Scientist: The target is small ribosomal subunit protein uS10 from Borrelia duttonii: MITKDKIRVRLFSFDVKILDQSAESIVRAVQKSKAQIKGPIPLPTKIKKYTVLRSPHVNKKSREQFEMRTHKRLIDILEPTSALMDSLMKLELPAGVEVDIKQ

The starting binder is an antibody Fv: VH: EVQLVESGGGLVKPGGSLRLSCAASGFTVRWKYMHWVRQTPEKRLEWVATISPGSGKTYFPDSVKGRFTISRDNAKNSLYLQMNSLRAEDTAVYYCARQRWITSGGYVYGLDVWGQGTTVTVSS VL: DIVMTQTPLSLSVTPGQPASISCKSSQRVVASNGLNFLNWYLQKPGQSPQLLIYYAFIRASGVPDRFSGSGSGTDFTLKISRVEAEDVGVYYCMQGFQYPLTFGGGTKVEIK

Here is the predicted structure of the unmutated complex.
């Protein structure tokens, strides 16, 4: 086994609870394969603000504003096997958790 | 940068076969949900195939199930749609598309990259 | 199958005026956590579709803030606050909640 491969897994969600649950599921799957793992590391939260008009016939005074916060986690997996990667693809993650894998 | 380029379209008679290709650049198809979506002459958009990342579970609507097969070649970073037993109603522009993020459970967050399309005409 | 119904079929809009497009699904497309798996796409003349909106209201990268989405469950709306010449094309909604993935019939937006 040659120590040259690294897989970078980024997780995103508006919901911190399901985000951290999902990160934990990935960590457990990696630990079963005995691959070395780094993280989960929190990344900066992305904040978007939105203005919602309450009525199309009312002037700007009927506006509401809200924020959507995208929480992020980073997990690095060292020397992943094909079996580990297949296991990760089969994980059942909650709706609203987005995963990006870079190699 | 990130691109998808379809090829393999053409004129074919009913009952015939075609294989469409989609070459990807700027990202790895292995780790994305990849889709085929077609646009009929009436400009309706119809989803026709999905392949999941990794070892690749596939999904099809009933209209093409059993006739179409989706696959990918990770070494060539390419996606394929094999179309058999073609019918007139399969006439369309065929697009390959990338799903923005990997998810479980069949949810689709968005098709963020589309190719330019390749035209398939099924006619006598 | 979840049927997606768009209205109107076409819109002719004076430049600088607002436009509004409705998309209704035959079943709820919202997950238990409140997320709506409803996308909006724009197909400009001679181009392939491009993603505008996901989760019913989140703008995709590079999409101007004059585009806004709203709605929940089965009723969704795309609004363009001030229509510009580059906004001409056909708008489609799509549900990503369950297979088969299904699109609305499209709304053609033109400048008059």
């Amino acid at each position: 086994m040659i120590t040259k491969d690294k897989i970078r897994v980024r997780l995103f969600s508006f919901d911190v609870k399901i985000l951290d649950q999902s990160a934990e599921s990935i960590v457990r799957a990696v630990q079963k394969s005995k691959a070395q793992i780094k993280g989960p590391i929190p990344l900066p939260t992305k904040i978007k603000k939105y203005t919602v008009l309450r009525s199309p016939h009312v002037n700007k005074k009927s506006r509401e504003q809200f924020e959507m916060r995208t929480h992020k986690r980073l997990i690095d997996i060292l020397e992943p096997t094909s079996a580990l990667m297949d296991s990760l693809m089969k994980l059942e993650l909650p709706a609203g958790v987005e995963v990006d894998i870079k190699q | 940068e990130v691109q998808l380029v379809e090829s393999g379209g053409g004129l074919v008679k009913p009952g015939g076969s075609l294989r469409l290709s989609c070459a990807a650049s700027g990202f790895t198809v292995r780790w994305k949900y990849m889709h085929w979506v077609r646009q009929t002459p009436e400009k309706r958009l119809e989803w026709v195939a999905t392949i999941s990342p990794g070892s690749g579970k596939t999904y099809f609507p009933d209209s093409v199930k059993g006739r179409f097969t989706i696959s990918r070649d990770n070494a060539k970073n390419s996606l394929y749609l094999q179309m058999n037993s073609l019918r007139a109603e399969d006439t369309a522009v065929y697009y390959c598309a990338r799903q923005r993020w990997i998810t479980s459970g069949g949810y689709v967050y968005g098709l963020d990259v589309w190719g330019q399309g390749t035209t398939v005409t099924v006619s006598s | 199958d979840i049927v997606m119904t768009q209205t109107p079929l076409s819109l002719s809009v004076t430049p600088g005026q607002p436009a509004s497009i409705s998309c209704k699904s035959s079943q709820r497309v919202v997950a238990s956590n409140g997320l709506n798996f409803l996308n909006w796409y724009l197909q400009k003349p001679g181009q392939s579709p491009q993603l505008l909106i996901y989760y019913a209201f989140i703008r995709a990268s590079g999409v101007p803030d004059r585009f806004s989405g709203s709605g929940s469950g089965t009723d969704f709306t795309l609004k363009i606050s001030r229509v510009e010449a580059e906004d001409v094309g056909v708008y489609y909604c799509m549900q990503g909640f369950q297979y088969p993935l299904t699109f609305g019939g499209g709304t053609k937006v033109e400048i008059k």

Where do they meet?

Colleague: Every structure and binding effect here is a computational prediction, not a measurement. Numbering is sequential along each chain, and residues without a VH or VL label are the target's.

The third VH loop pairs with the strand carrying Glu98, Val99 and Asp100 and touches the preceding loop. The first VH loop rests on the helix at Met85 and Met89, while VL reaches Phe14, Tyr50 and Met68.

Scientist: If we make VH Trp31→Phe, do we lose affinity?

Colleague: No, predicted affinity is kept. The smaller ring still lies against Met85, Met89 and Ile101, so the lost hydrogen bond to Gln103 seems dispensable. Only improvements are carried forward, so the starting design remains the current lead.

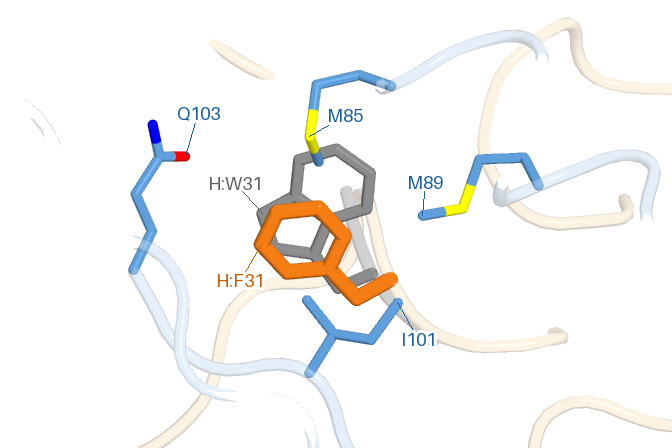
VH Trp31→Phe, with the old side chain gray, the new one orange, and target Met85, Met89, Ile101 and Gln103 blue. The close-ups each come from a single predicted structure, whose polar contacts are dashed; the text follows the consensus of the predictions, so the two can differ.

Scientist: Describe the predicted binding consequence of VL Phe57→Ser.

Colleague: Decline. Phenylalanine nestles against Tyr50, Phe66 and Met68. Small, polar serine may cover that hydrophobic patch poorly, but there is no reliable structure to confirm it.

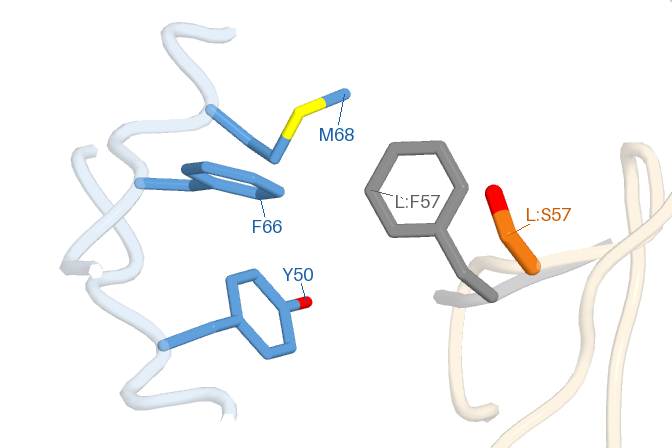
VL Phe57→Ser beside Tyr50, Phe66 and Met68.

Scientist: Classify VL Phe57→Leu as affinity-enhancing, affinity-reducing or neutral.

Colleague: Affinity-reducing, as modelled. Hydrophobicity alone apparently cannot replace the ring on that patch, though leucine's placement is too uncertain to interpret.

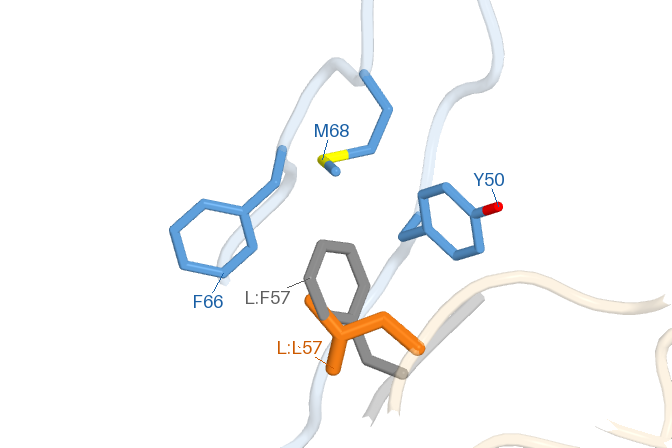
VL Phe57→Leu beside Tyr50, Phe66 and Met68.

Scientist: Is VL Phe57→Ile likely to strengthen binding?

Colleague: No, it is predicted to be neutral. Isoleucine only grazes Tyr50, but VL Arg59 now leans on that residue and may compensate. The contacts don't settle why isoleucine is tolerated when leucine is not.

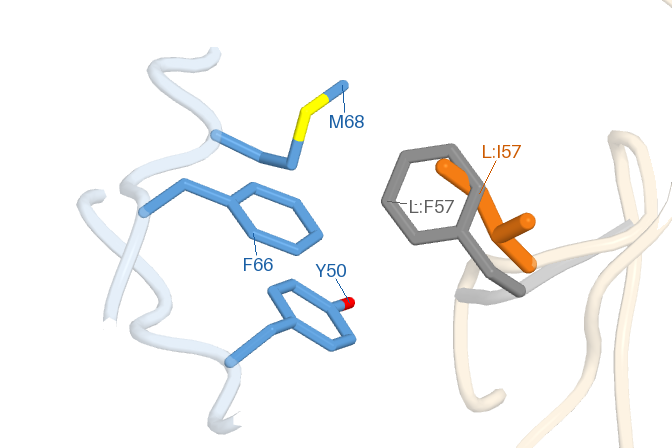
VL Phe57→Ile beside Tyr50, Phe66 and Met68.

Scientist: Claim: the VH Ser104→Ile design and the current lead bind about equally. True or false?

Colleague: False; it is predicted to bind far worse. Serine sits against Glu92 and Leu93 and hydrogen-bonds to the Leu93 backbone. Isoleucine branches close to its own backbone and might crowd this spot, but its position cannot be trusted.

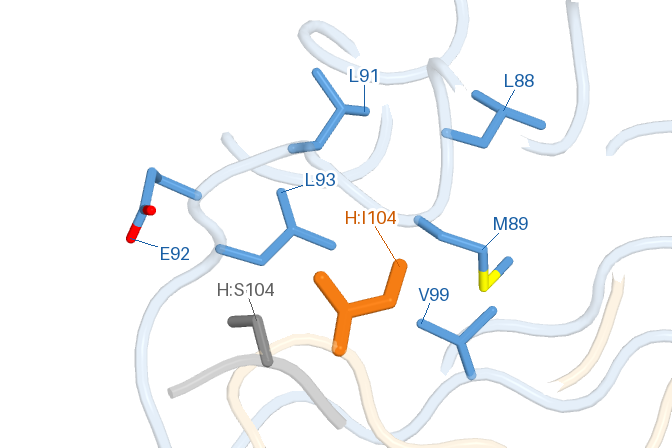
VH Ser104→Ile among Met89, Glu92 and Leu93.

Scientist: Tell me whether VH Ser104→Leu improves affinity.

Colleague: No, computed affinity is steady. Leucine gives up the hydrogen bond but keeps Leu93 and reaches Met89, while VH Trp31 loses its Met89 contact and its bond to Gln103. The gains and losses may cancel.

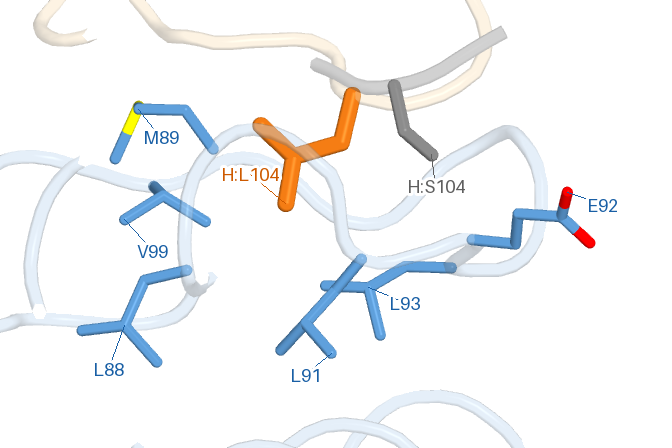
VH Ser104→Leu among Met89, Glu92 and Leu93.

Scientist: If we make VH Trp31→Tyr, do we lose affinity?

Colleague: Yes, predicted affinity falls. Tryptophan and phenylalanine both suit Met85, Met89 and Ile101, so tyrosine's hydroxyl may be unwelcome on that nonpolar surface. Without a dependable structure, that remains a guess.

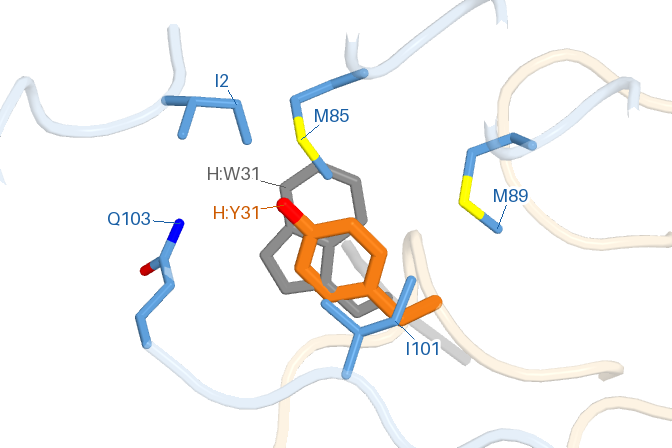
VH Trp31→Tyr near Met85, Met89, Ile101 and Gln103.

Scientist: What is the expected binding consequence of VH Gly105→Tyr?

Colleague: None. Glycine makes no lasting target contact, whereas tyrosine lies against Glu92 and hydrogen-bonds to it. That bond may merely replace one with water.

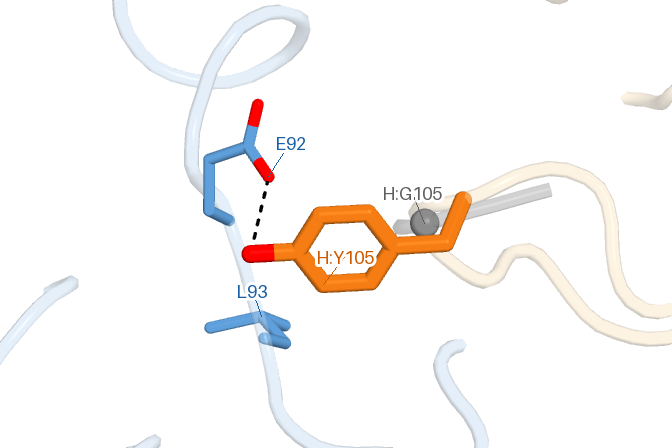
VH Gly105→Tyr beside Glu92 and Leu93.

Scientist: Is VH Lys32→Asp affinity-enhancing, affinity-reducing or neutral?

Colleague: Neutral, by prediction. The salt bridge to Asp100 disappears, as does the backbone bond between VH Ile102 and Val99. However, VH Arg30 gains a salt bridge to Asp86 and a hydrogen bond to Ser82, possibly making up the difference.

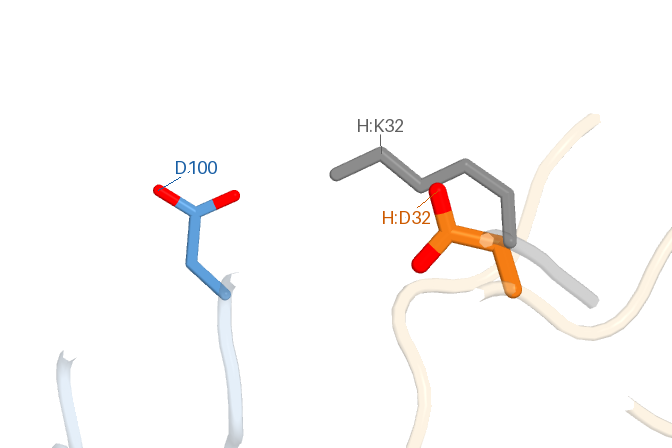
VH Lys32→Asp near Asp100.

Scientist: Is VH Ser104→Pro likely to strengthen binding?

Colleague: No, the prediction is neutral. Proline keeps touching Leu93 without hydrogen-bonding to it. As with leucine, this suggests serine's hydroxyl is optional, so its loss alone cannot explain the isoleucine result.

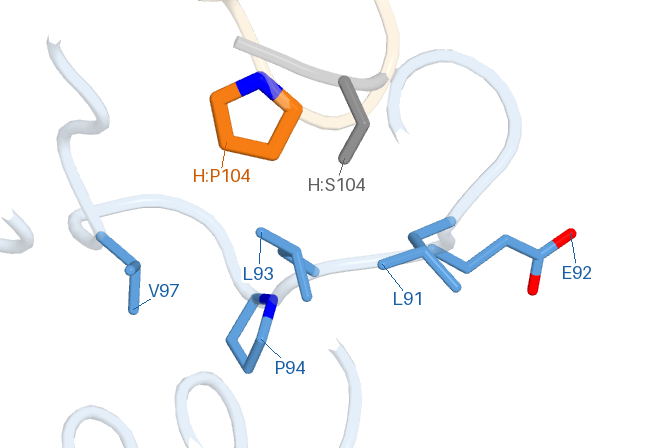
VH Ser104→Pro near Glu92, Leu93 and Pro94.

Scientist: Claim: the VH Tyr109→Asn design and the current lead bind about equally. True or false?

Colleague: False; it is predicted to bind far better and becomes the current lead. Tyrosine presses on Gly96 and Glu98 and hydrogen-bonds to the Gly96 backbone. Asparagine instead hydrogen-bonds to Glu98, and a compact polar donor plausibly suits that carboxylate better than a bulky ring. Nearby, VH Trp101 gains contact with Val99, and VH Ser104 bonds to the Ala95 backbone.

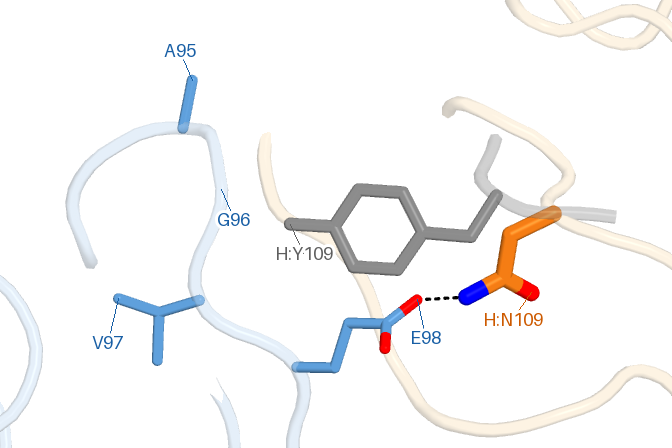
VH Tyr109→Asn alongside Ala95, Gly96, Val97 and Glu98.

Scientist: Tell me whether VH Lys32→Arg improves affinity.

Colleague: Yes, modelled affinity improves, and the edit joins VH Asn109 in the current lead. The positive charge stays, yet arginine only brushes Asp100 where lysine forms a salt bridge. The contacts don't explain this gain.

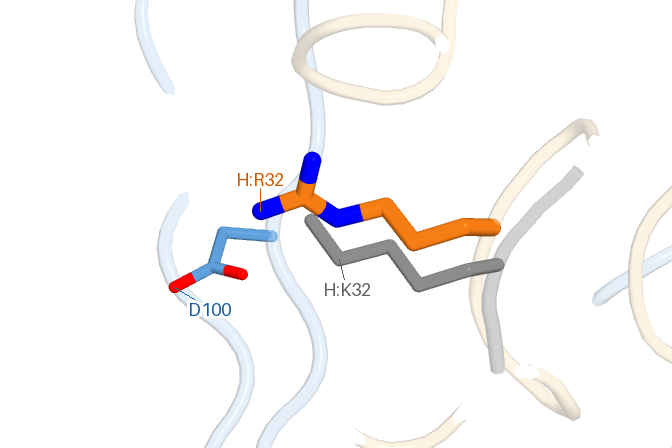
VH Lys32→Arg near Asp100.

Scientist: If we make VH Ile102→Tyr, do we lose affinity?

Colleague: Yes, computed affinity falls. The backbone pairing with Val99 survives, but the side chain leaves Ile101 for Met89, and VH Trp101 loses touch with Glu98. Isoleucine, which favors strand geometry, probably fits the aliphatic Val99 and Ile101 better than a long aromatic does.

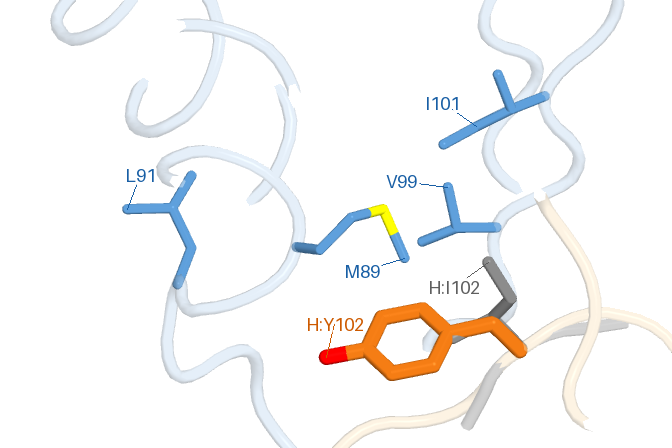
VH Ile102→Tyr among Met89, Val99 and Ile101.

Scientist: Give me a verdict on the predicted effect of VH Arg30→Thr on binding.

Colleague: None. Arginine only skims Ser82 and Gln103, and threonine holds no target contact, so there seems little to lose.

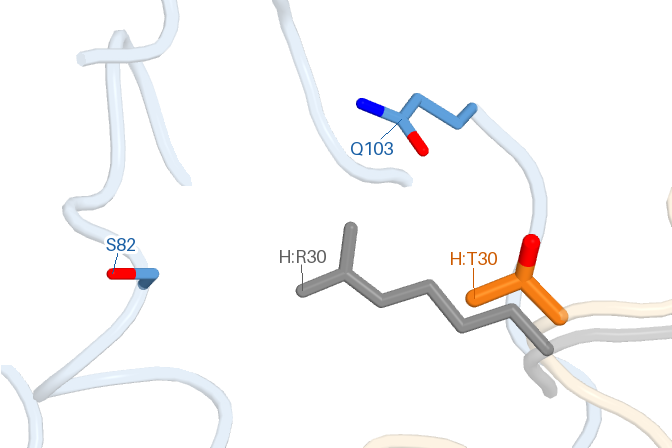
VH Arg30→Thr near Ser82 and Gln103.

Scientist: Classify VH Gly54→Leu as affinity-enhancing, affinity-reducing or neutral.

Colleague: Neutral, as computed. Glycine hardly reaches Met89, while leucine settles against both Met85 and Met89. But VH Trp31 loses Met89 and its hydrogen bond to Gln103, so leucine may simply take over surface that is already covered.

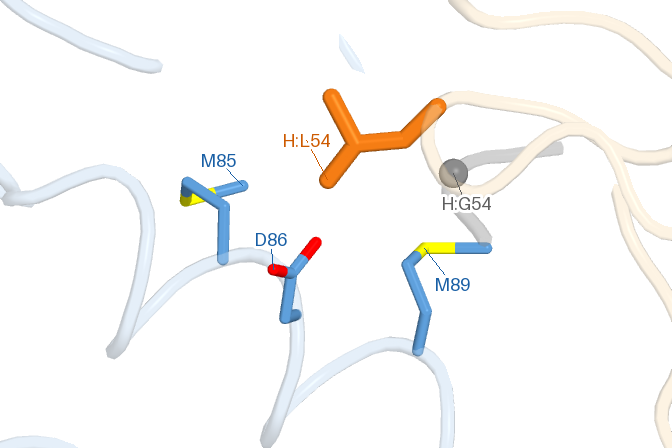
VH Gly54→Leu beside Met85, Asp86 and Met89.

Scientist: Is VH Asn109→Ser likely to strengthen binding?

Colleague: No, it is expected to be neutral, so asparagine stays. Serine also hydrogen-bonds to Glu98, supporting the idea that a small polar donor is what counts here.

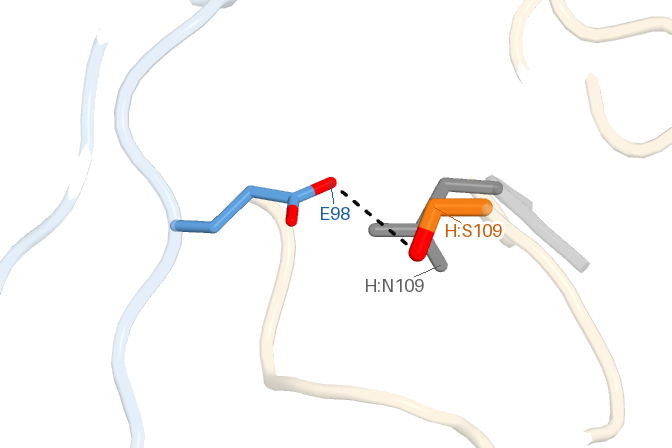
VH Asn109→Ser beside Glu98.

Scientist: Claim: the VH Trp101→Arg design and the current lead bind about equally. True or false?

Colleague: False; it is predicted to bind better and becomes the current lead. Tryptophan lies across Phe12, Glu98 and Asp100. Arginine still rests on Phe12 and Glu98 and adds a salt bridge to Glu98. Its long chain and positive tip plausibly suit a surface that is both aromatic and acidic.

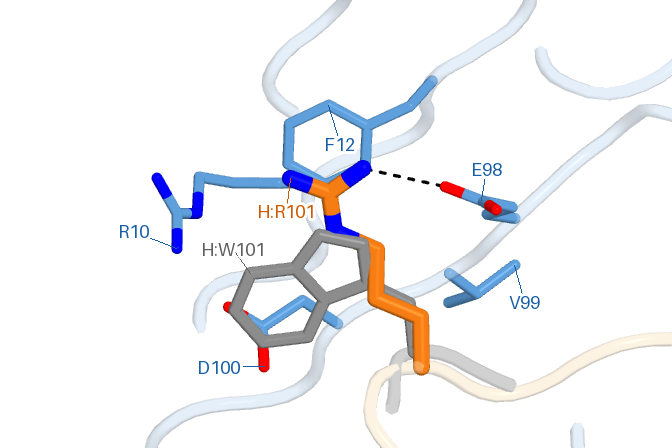
VH Trp101→Arg among Phe12, Glu98 and Asp100.

Scientist: Which design is best overall?

Colleague: The one combining VH Tyr109→Asn, VH Lys32→Arg and VH Trp101→Arg: VH: EVQLVESGGGLVKPGGSLRLSCAASGFTVRWRYMHWVRQTPEKRLEWVATISPGSGKTYFPDSVKGRFTISRDNAKNSLYLQMNSLRAEDTAVYYCARQRRITSGGYVNGLDVWGQGTTVTVSS VL: DIVMTQTPLSLSVTPGQPASISCKSSQRVVASNGLNFLNWYLQKPGQSPQLLIYYAFIRASGVPDRFSGSGSGTDFTLKISRVEAEDVGVYYCMQGFQYPLTFGGGTKVEIK

It is predicted to bind far better than the start, with a confidently modelled interface. Here VH Arg32 does form a salt bridge to Asp100, while Glu98 makes salt bridges with VH Arg100 and VH Arg101 and hydrogen bonds with VH Asn109 and VL Tyr55.

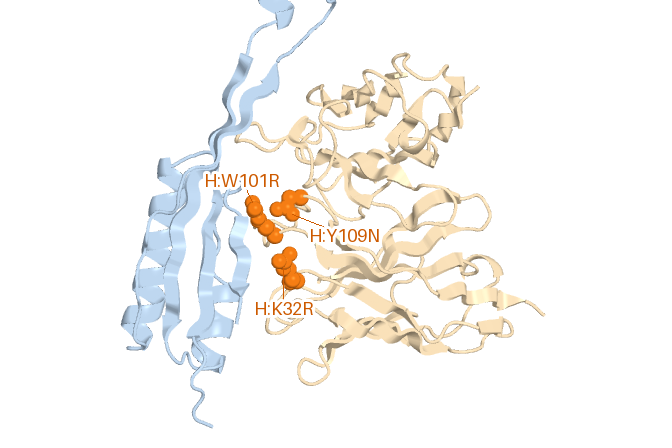
The whole final complex, with the target pale blue, the binder pale orange and the side chains that differ from the start as orange spheres.

Scientist: What does this target want from a binder?

Colleague: The predictions favor polar and positive partners for its acidic strand, especially Glu98: a small hydrogen-bond donor at VH 109, and arginine at VH 101 and VH 32. They favor keeping VH Ile102, with its backbone paired to Val99 and its side chain against Val99 and Ile101. Around that core, they favor tryptophan or phenylalanine at VH 31 over the helix methionines, and phenylalanine at VL 57 by Tyr50, with isoleucine tolerated.

They disfavor tyrosine at VH 31, VH 102 and VH 109, isoleucine at VH 104, and serine or leucine at VL 57. Extra contacts from leucine at VH 54 or tyrosine at VH 105 bring no predicted gain.